# Side-chain edits to a minibinder against a DUF1801 domain protein

A loop tyrosine is the landmark of the binding site on the target, a DUF1801 domain-containing protein from Gryllotalpicola. The site continues across neighboring strands to a threonine-rich loop, and faces a helical minibinder of 70 residues. All structures and effects described here are computed predictions, with no binding measurements behind them.

Target sequence: MSDTASEVDDYLGSIDEGRAKVLRPYFERAREIVEGTCEGRSYGMPALTYRGKALITLQVTKAGYSVYPFSGVAVSVVAAAHPELETTTGSVHFTTRHPLPIAVFDELLLARRDQIDASMR

Starting binder: MSKKLKKAFKELIERYGGESVRAQMDALEKLMAQFSGVKSPKDIDWDELEQNPEMQELFQAFMKYLAKDD

Co-folded model of the target and the binder:
């Protein structure tokens, strides 16, 4: 059973249409490739969850967009493979001029998904 | 948030508010590590930290700040 539209859709409706159009495909991609995702909140922000844990969120910033996989390990693995990325220890940042390739987003997402699965054995 | 955490948040904004979003995020992550009792942001257990209401409030407040146009 898929989750009903709620927290993520509300967030996307709360920001301008142009930025919502940038973010929506990433949220849709996450639900497409990680089976069992739900919409929820983490740290008071809309987020996708997986097996009851925060999986990933994307948020607008005044400089562009940020991706939060809730895992420094996930960011570190992706950052090592993609030195051109703008990262902090816990986040990946992008803009419309320098978009985040879907393949790289997948790497970040799946690294966090795998971390969650490993924590639950 | 406690008075101590509110003061730290205000000081972070005063010091880093003119810097890039990335630099401000780095500063936030270091602050969260400090209050979590870990030595580095890379050691933050985000699942465990989410159970702390003050850290939830801090992160949410900061993300709202970063989303604002000035």

Each trial is compared with the reference, the best design so far. Edited residues belong to the binder, and their contact partners belong to the target.

## Trial 1: Glu29Asp, Asp69Asn

Glu29, on helix 2, hydrogen-bonds to Thr88 and the backbone of Thr89 and Gly90, and rests against Thr89. Asp69, in the tail, grazes Lys62. The pair is computed to be strongly unfavorable. Asn69 lies against Lys62, but Asp29 keeps only the Gly90 bond. The shorter acid probably cannot span the threonine loop.

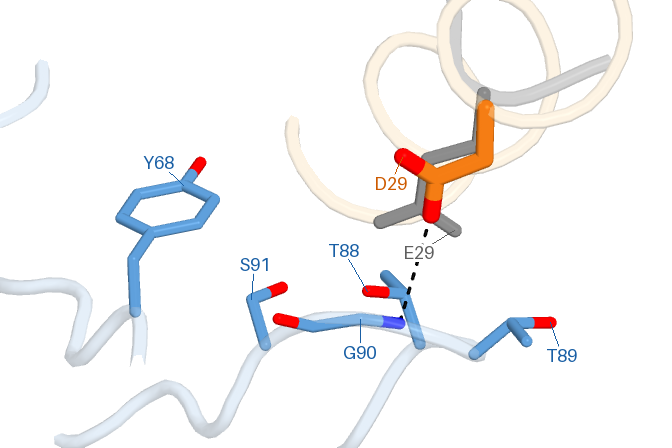
Glu29Asp near the target's Thr88, Thr89 and Gly90, with the old side chain gray, the new one orange and target residues blue. The close-ups each come from a single predicted structure, whose polar contacts are dashed; the text counts only contacts that most of the models share.

## Trial 2: Asp47Glu, Gln60Lys

Asp47, on helix 3, forms a salt bridge with Arg112. Gln60, on helix 4, touches Gly44 and hydrogen-bonds to its backbone. Together the edits are computed to be unfavorable. Glu47 pairs with both Lys53 and Arg112, whereas Lys60 loses the hydrogen bond and brings positive charge close to Arg41. Those costs may outweigh the added salt bridge.

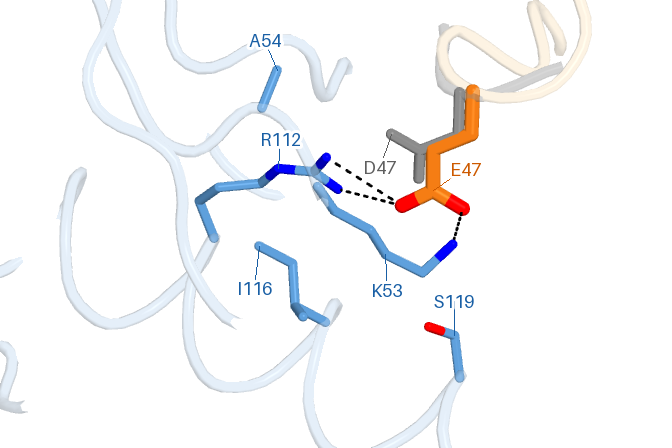
Asp47Glu with the target's Lys53 and Arg112.

## Trial 3: Glu29Asp, Glu50Asp, Tyr65Leu, Ala67Ser

Glu29 holds the threonine loop, while Glu50, on helix 3, contacts and hydrogen-bonds to Ser42 and Tyr43. On helix 4, Tyr65 brushes Lys62, and Ala67 brushes Val60, Thr61 and Lys62.

The computed effect is very unfavorable. Asp29 bonds to Tyr68 and Gly90 but releases both threonines. Asp50 loses Ser42 and its side-chain bond to the Tyr43 backbone. Leu65 has no lasting contact, and Ser67 stays marginal. Shortening the glutamates is the likeliest cause.

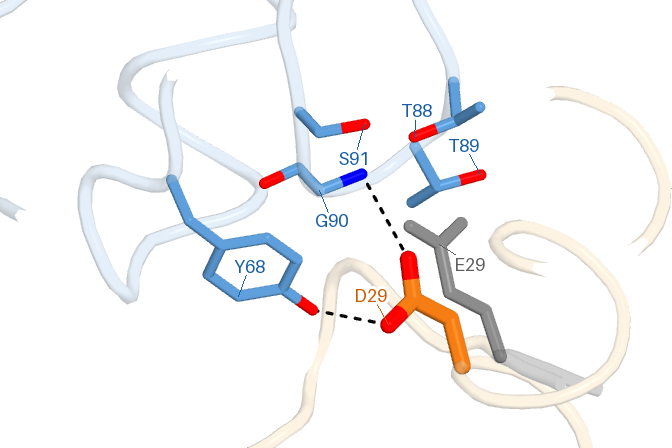
Glu29Asp with the target's Tyr68 and Thr88 to Gly90.

## Trial 4: Met32Asn, Lys42Glu, Glu50Val, Leu66Ile

Met32 lightly touches Tyr43, and the binder's Lys42 lightly touches Thr89. Glu50 bonds to Ser42 and Tyr43, and Leu66 makes a backbone-to-backbone hydrogen bond with Lys62. This set is computed to be highly unfavorable, with no reliable placement of the binder. Valine cannot supply the glutamate's side-chain hydrogen bonds, though any of the edits could contribute.

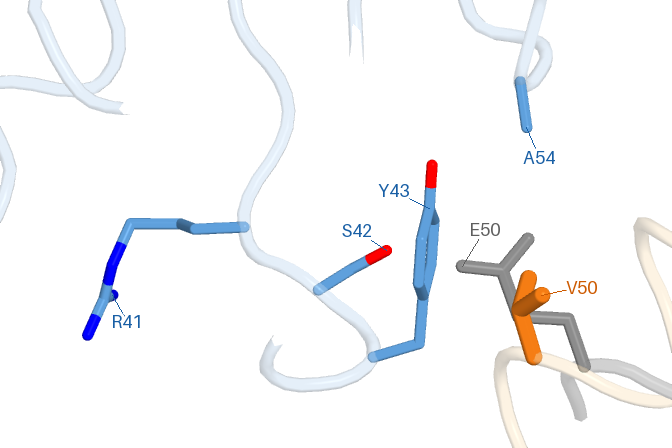
Glu50Val near the target's Ser42 and Tyr43.

## Trial 5: Glu29Asp, Ala67Gly

Glu29 bonds along the threonine loop, and Ala67 skims Val60 to Lys62. The result is computed to be strongly unfavorable. Gly67 keeps the faint contacts, while Asp29 bonds to Tyr68 and Gly90 without the threonines. The binder's Val21 also loses Lys62, and its Met25 loses Thr88. Three large setbacks with different accompanying edits implicate Glu29Asp, although it is never tested alone.

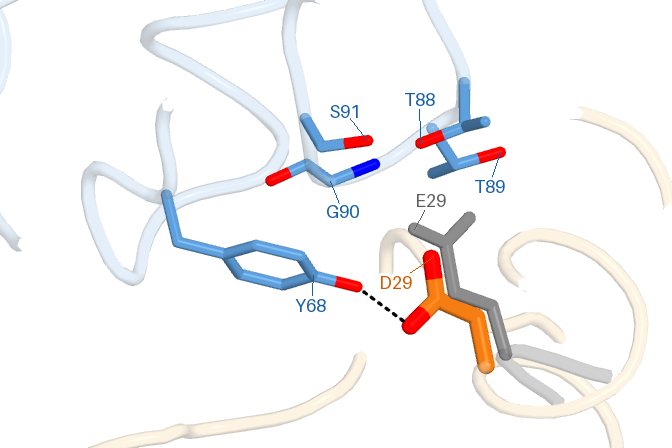
Glu29Asp beside the target's Tyr68, Thr88 and Gly90.

## Trial 6: Asp26His, Trp46Ser

Asp26, on helix 2, sits at the edge of Thr88 and Thr89. Trp46, on helix 3, lies against Tyr43 and Phe70, and its backbone bonds to Tyr43. These edits are computed to be unfavorable. His26 remains peripheral. Ser46 keeps the backbone bond and adds one to the Phe70 backbone, but no longer packs against Tyr43. A small polar group probably covers this aromatic patch poorly.

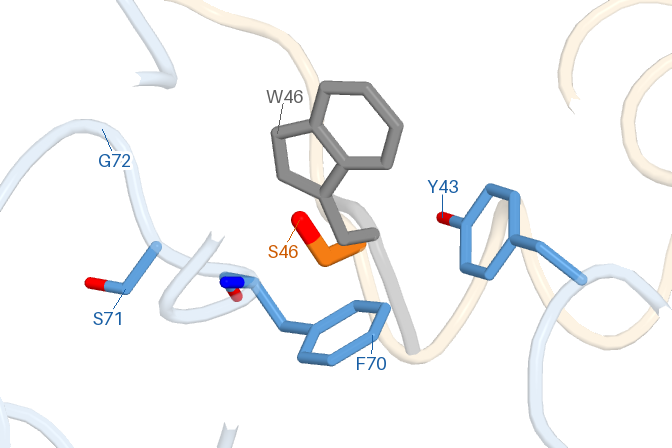
Trp46Ser with the target's Tyr43 and Phe70.

## Trial 7: Trp46Tyr, Leu49Ala

Trp46 contacts Tyr43 and Phe70, and nearby Leu49 only grazes Tyr43. The pair is computed to be roughly neutral, so the reference stands. Tyr46 keeps the tryptophan's contacts, reaches Ser71 and hydrogen-bonds to Tyr68, while Ala49 stays marginal. A tyrosine ring appears to be an adequate substitute, though the extra contacts bring no net gain.

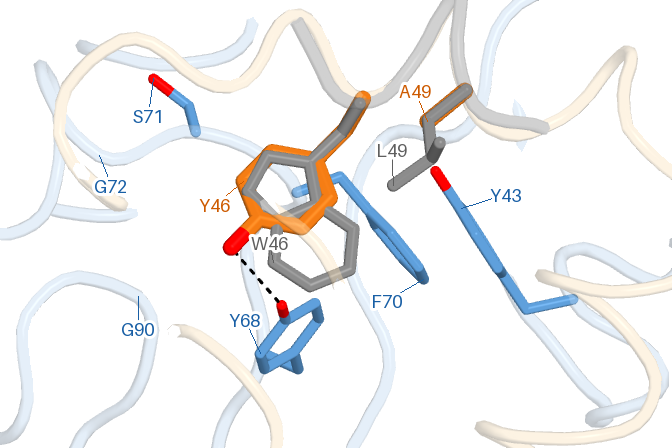
Trp46Tyr and Leu49Ala near the target's Tyr43, Tyr68 and Phe70.

## Trial 8: Met25Gln, Glu29Arg

Met25, on helix 2, nestles against Tyr68, Thr88 and His93, one turn from Glu29 and its bonds to the threonine loop. The combination is computed to be severely unfavorable and yields no dependable complex. Glutamine makes a hydrophobic contact polar, and arginine replaces a hydrogen-bond acceptor with a bulky donor. Either could disrupt this region.

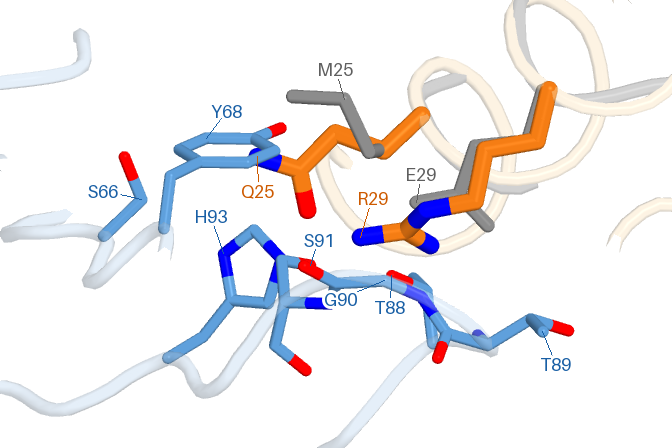
Met25Gln and Glu29Arg laid onto the reference pose, near the target's Tyr68, Thr88 and His93.

## Trial 9: Trp46Asp, Asp47Gln, Ala67Val, Asp69Leu

Trp46 covers Tyr43 and Phe70, and Asp47 pairs with Arg112. Ala67 and Asp69 have only faint contacts around Lys62. The computed outcome is strongly unfavorable, and the binder's position becomes uncertain. Removing the aromatic ring and the neighboring salt bridge together plausibly detaches helix 3.

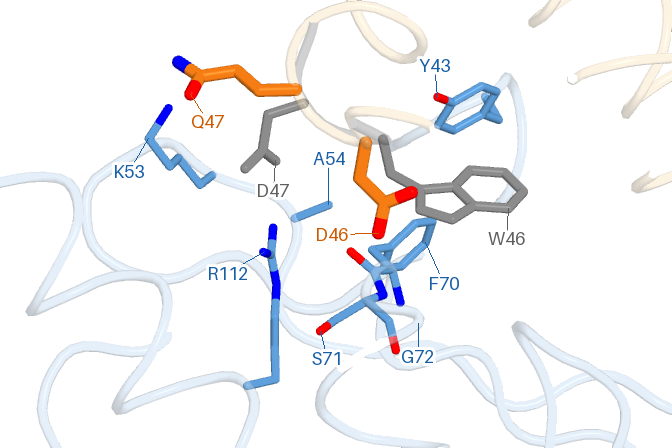
Trp46Asp and Asp47Gln laid onto the reference pose, with the target's Tyr43, Phe70 and Arg112.

## Trial 10: Lys42Tyr, Trp46Val

The binder's Lys42, in a loop, just reaches Thr89, while Trp46 rests on Tyr43 and Phe70. This pair is computed to be unfavorable. Tyr42 settles against Gly72, Val73 and Thr89, and Val46 retains the tryptophan's partners, so the contacts alone do not explain the decline. Valine may simply bury less surface than a ring.

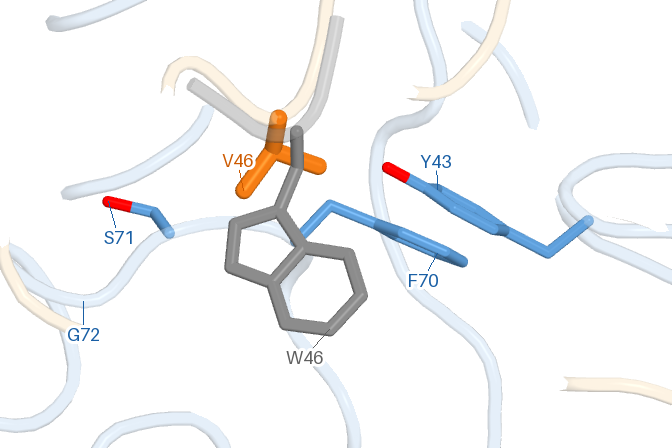
Trp46Val with the target's Tyr43 and Phe70.

## Trial 11: Glu29Leu, Phe59Ile

Glu29 bonds to the threonine loop, and the binder's Phe59, on helix 4, sits against Tyr43, Met45 and Tyr68. A large unfavorable effect is computed. Leu29 touches Thr89 without hydrogen bonds, and Ile59 retains only Tyr43. The binder's Gln60 also loses its Gly44 bond. Both the lost polar bonds and the reduced packing probably matter.

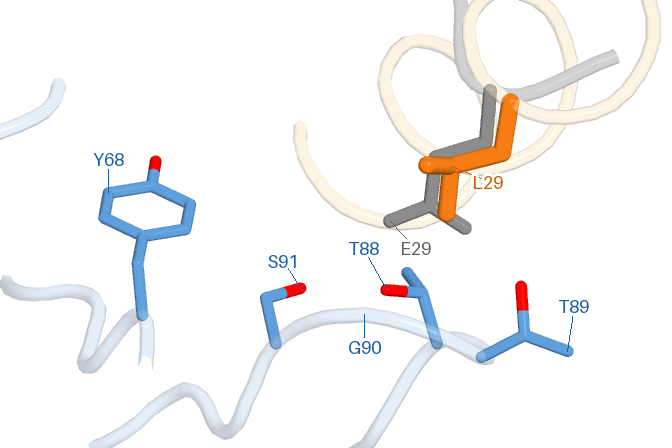
Glu29Leu beside the target's Thr88 to Gly90.

## Trial 12: Arg22Ile, Asp26Ser

Arg22, on helix 2, contacts only Thr87, and Asp26 skims Thr88 and Thr89. The edits are computed to be favorable, and both enter the reference. Ile22 fits against Glu86, Thr87, Thr88 and His93, while Ser26 hardly touches Thr88. A compact hydrophobic group may suit the threonine methyl groups better than a flexible arginine, although the serine could also contribute.

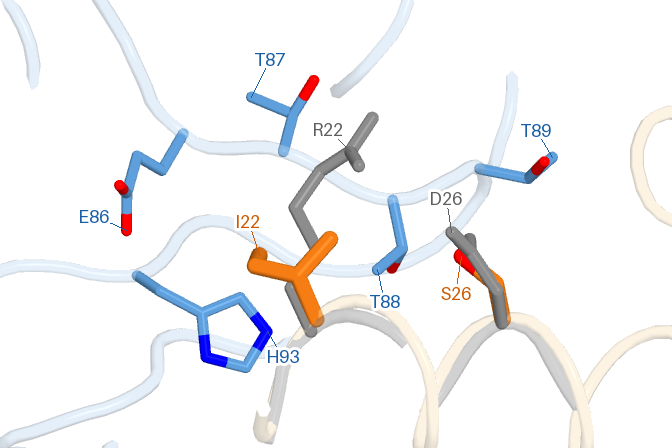
Arg22Ile and Asp26Ser with the target's Glu86 to Thr89 and His93.

## Trial 13: Ile22Val, Glu50Asn

Ile22 spans Glu86 to Thr88 and His93, and Glu50 engages Ser42 and Tyr43. Shortening both is computed to be highly unfavorable, leaving no trustworthy binding arrangement. Valine offers less packing surface. Asparagine, like the aspartate and valine tried earlier at position 50, lacks glutamate's reach, which may be the common problem.

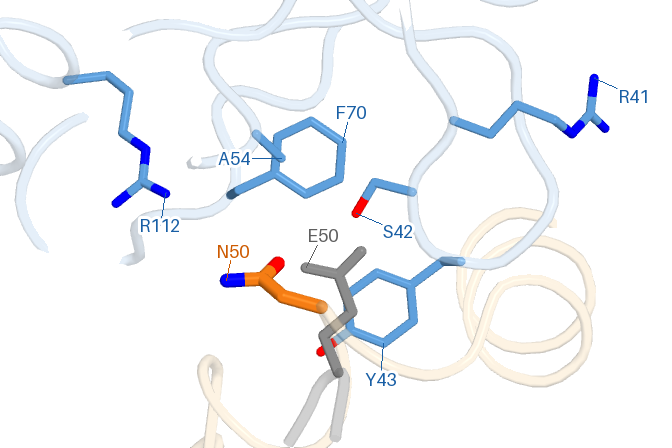
Glu50Asn laid onto the reference pose, near the target's Ser42 and Tyr43.

## Trial 14: Asp47Leu, Phe59Tyr

Asp47 pairs with Arg112, and Phe59 lies among Tyr43, Met45 and Tyr68. The change is computed to be strongly unfavorable, with no well-defined docking. Leucine cannot form the salt bridge, and tyrosine may push a hydroxyl into a snug hydrophobic contact. Their effects cannot be separated.

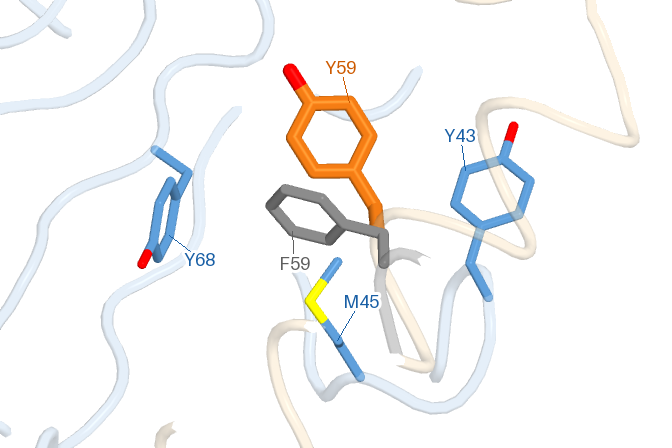
Phe59Tyr with the target's Tyr43, Met45 and Tyr68.

## Trial 15: Gly17Lys, Trp46Tyr, Gln56Arg, Asp69Pro

Gly17, in a loop, grazes Lys62. In the current reference, Trp46 contacts Tyr43, Phe70 and Ser71, Gln56 on helix 4 touches Tyr43, and Asp69 forms a salt bridge with Arg19.

This set is computed to be favorable and is carried forward. Tyr46 stays on Tyr43 and Phe70, Arg56 stays on Tyr43, and the binder's Glu50 regains a bond to the Tyr43 backbone. Lys17 has no lasting contact, and Pro69 only brushes Lys62. These contacts do not clearly account for the gain.

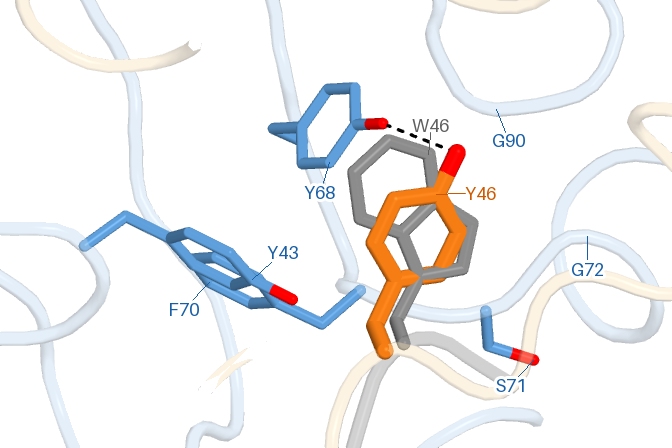
Trp46Tyr near the target's Tyr43 and Phe70.

## Trial 16: Met63Val, Lys68Met

Met63, on helix 4, now contacts only Met45, and the binder's Lys68 skims Lys62. The pair is computed to be favorable, and both edits are kept. Val63 meets Met45, Gln59 and Tyr68, while Met68 remains peripheral. The binder's Gln24 gains a hydrogen bond to Lys62, and its Gln60 reaches Met45. Valine may seat the helix more closely, and removing a positive charge near Lys62 could also help.

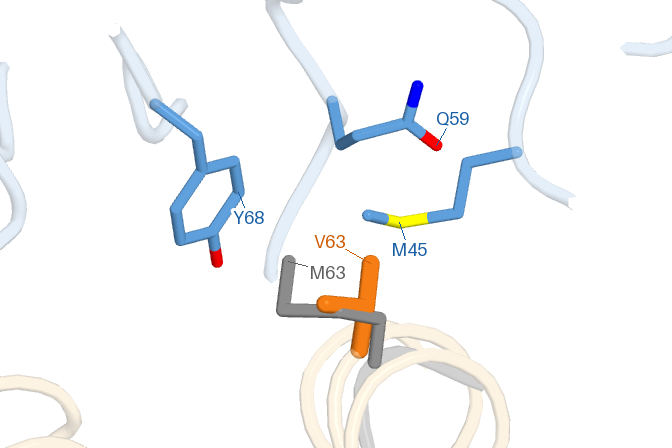
Met63Val with the target's Met45, Gln59 and Tyr68.

## The resulting design

The best design comes from trial 16 and carries Gly17Lys, Arg22Ile, Asp26Ser, Trp46Tyr, Gln56Arg, Met63Val, Lys68Met and Asp69Pro. It is computed to be far more favorable than the start, with a confidently predicted interface.

Final binder: MSKKLKKAFKELIERYKGESVIAQMSALEKLMAQFSGVKSPKDIDYDELEQNPEMRELFQAFVKYLAMPD

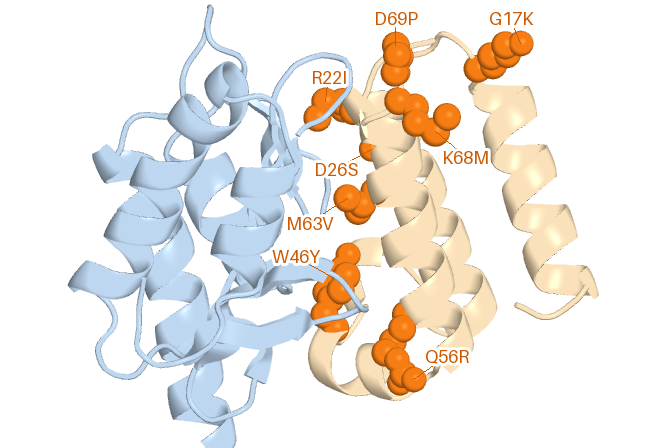
The final complex, with the target pale blue, the binder pale orange and side chains that differ from the start as orange spheres.

## What the predictions favor

The predictions favor glutamates at binder positions 29 and 50, long enough to hydrogen-bond to the target's Thr88 to Gly90 and to its Ser42 and Tyr43, respectively. Between these anchors, the target's Tyr43, Met45, Tyr68 and Phe70 suit hydrophobic partners: tyrosine or tryptophan at binder position 46, phenylalanine at 59, methionine at 25 and valine at 63. Isoleucine at 22 fits beside the target's threonines. The binder's Asp47 supplies a salt bridge to Arg112, and its Gln60 bonds to the Gly44 backbone.

The changes to avoid are shortening or replacing either glutamate, removing the ring at 46, altering Phe59, neutralizing Asp47 and placing positive charge near the target's Arg41. Because every trial combines edits, these individual preferences remain inferences.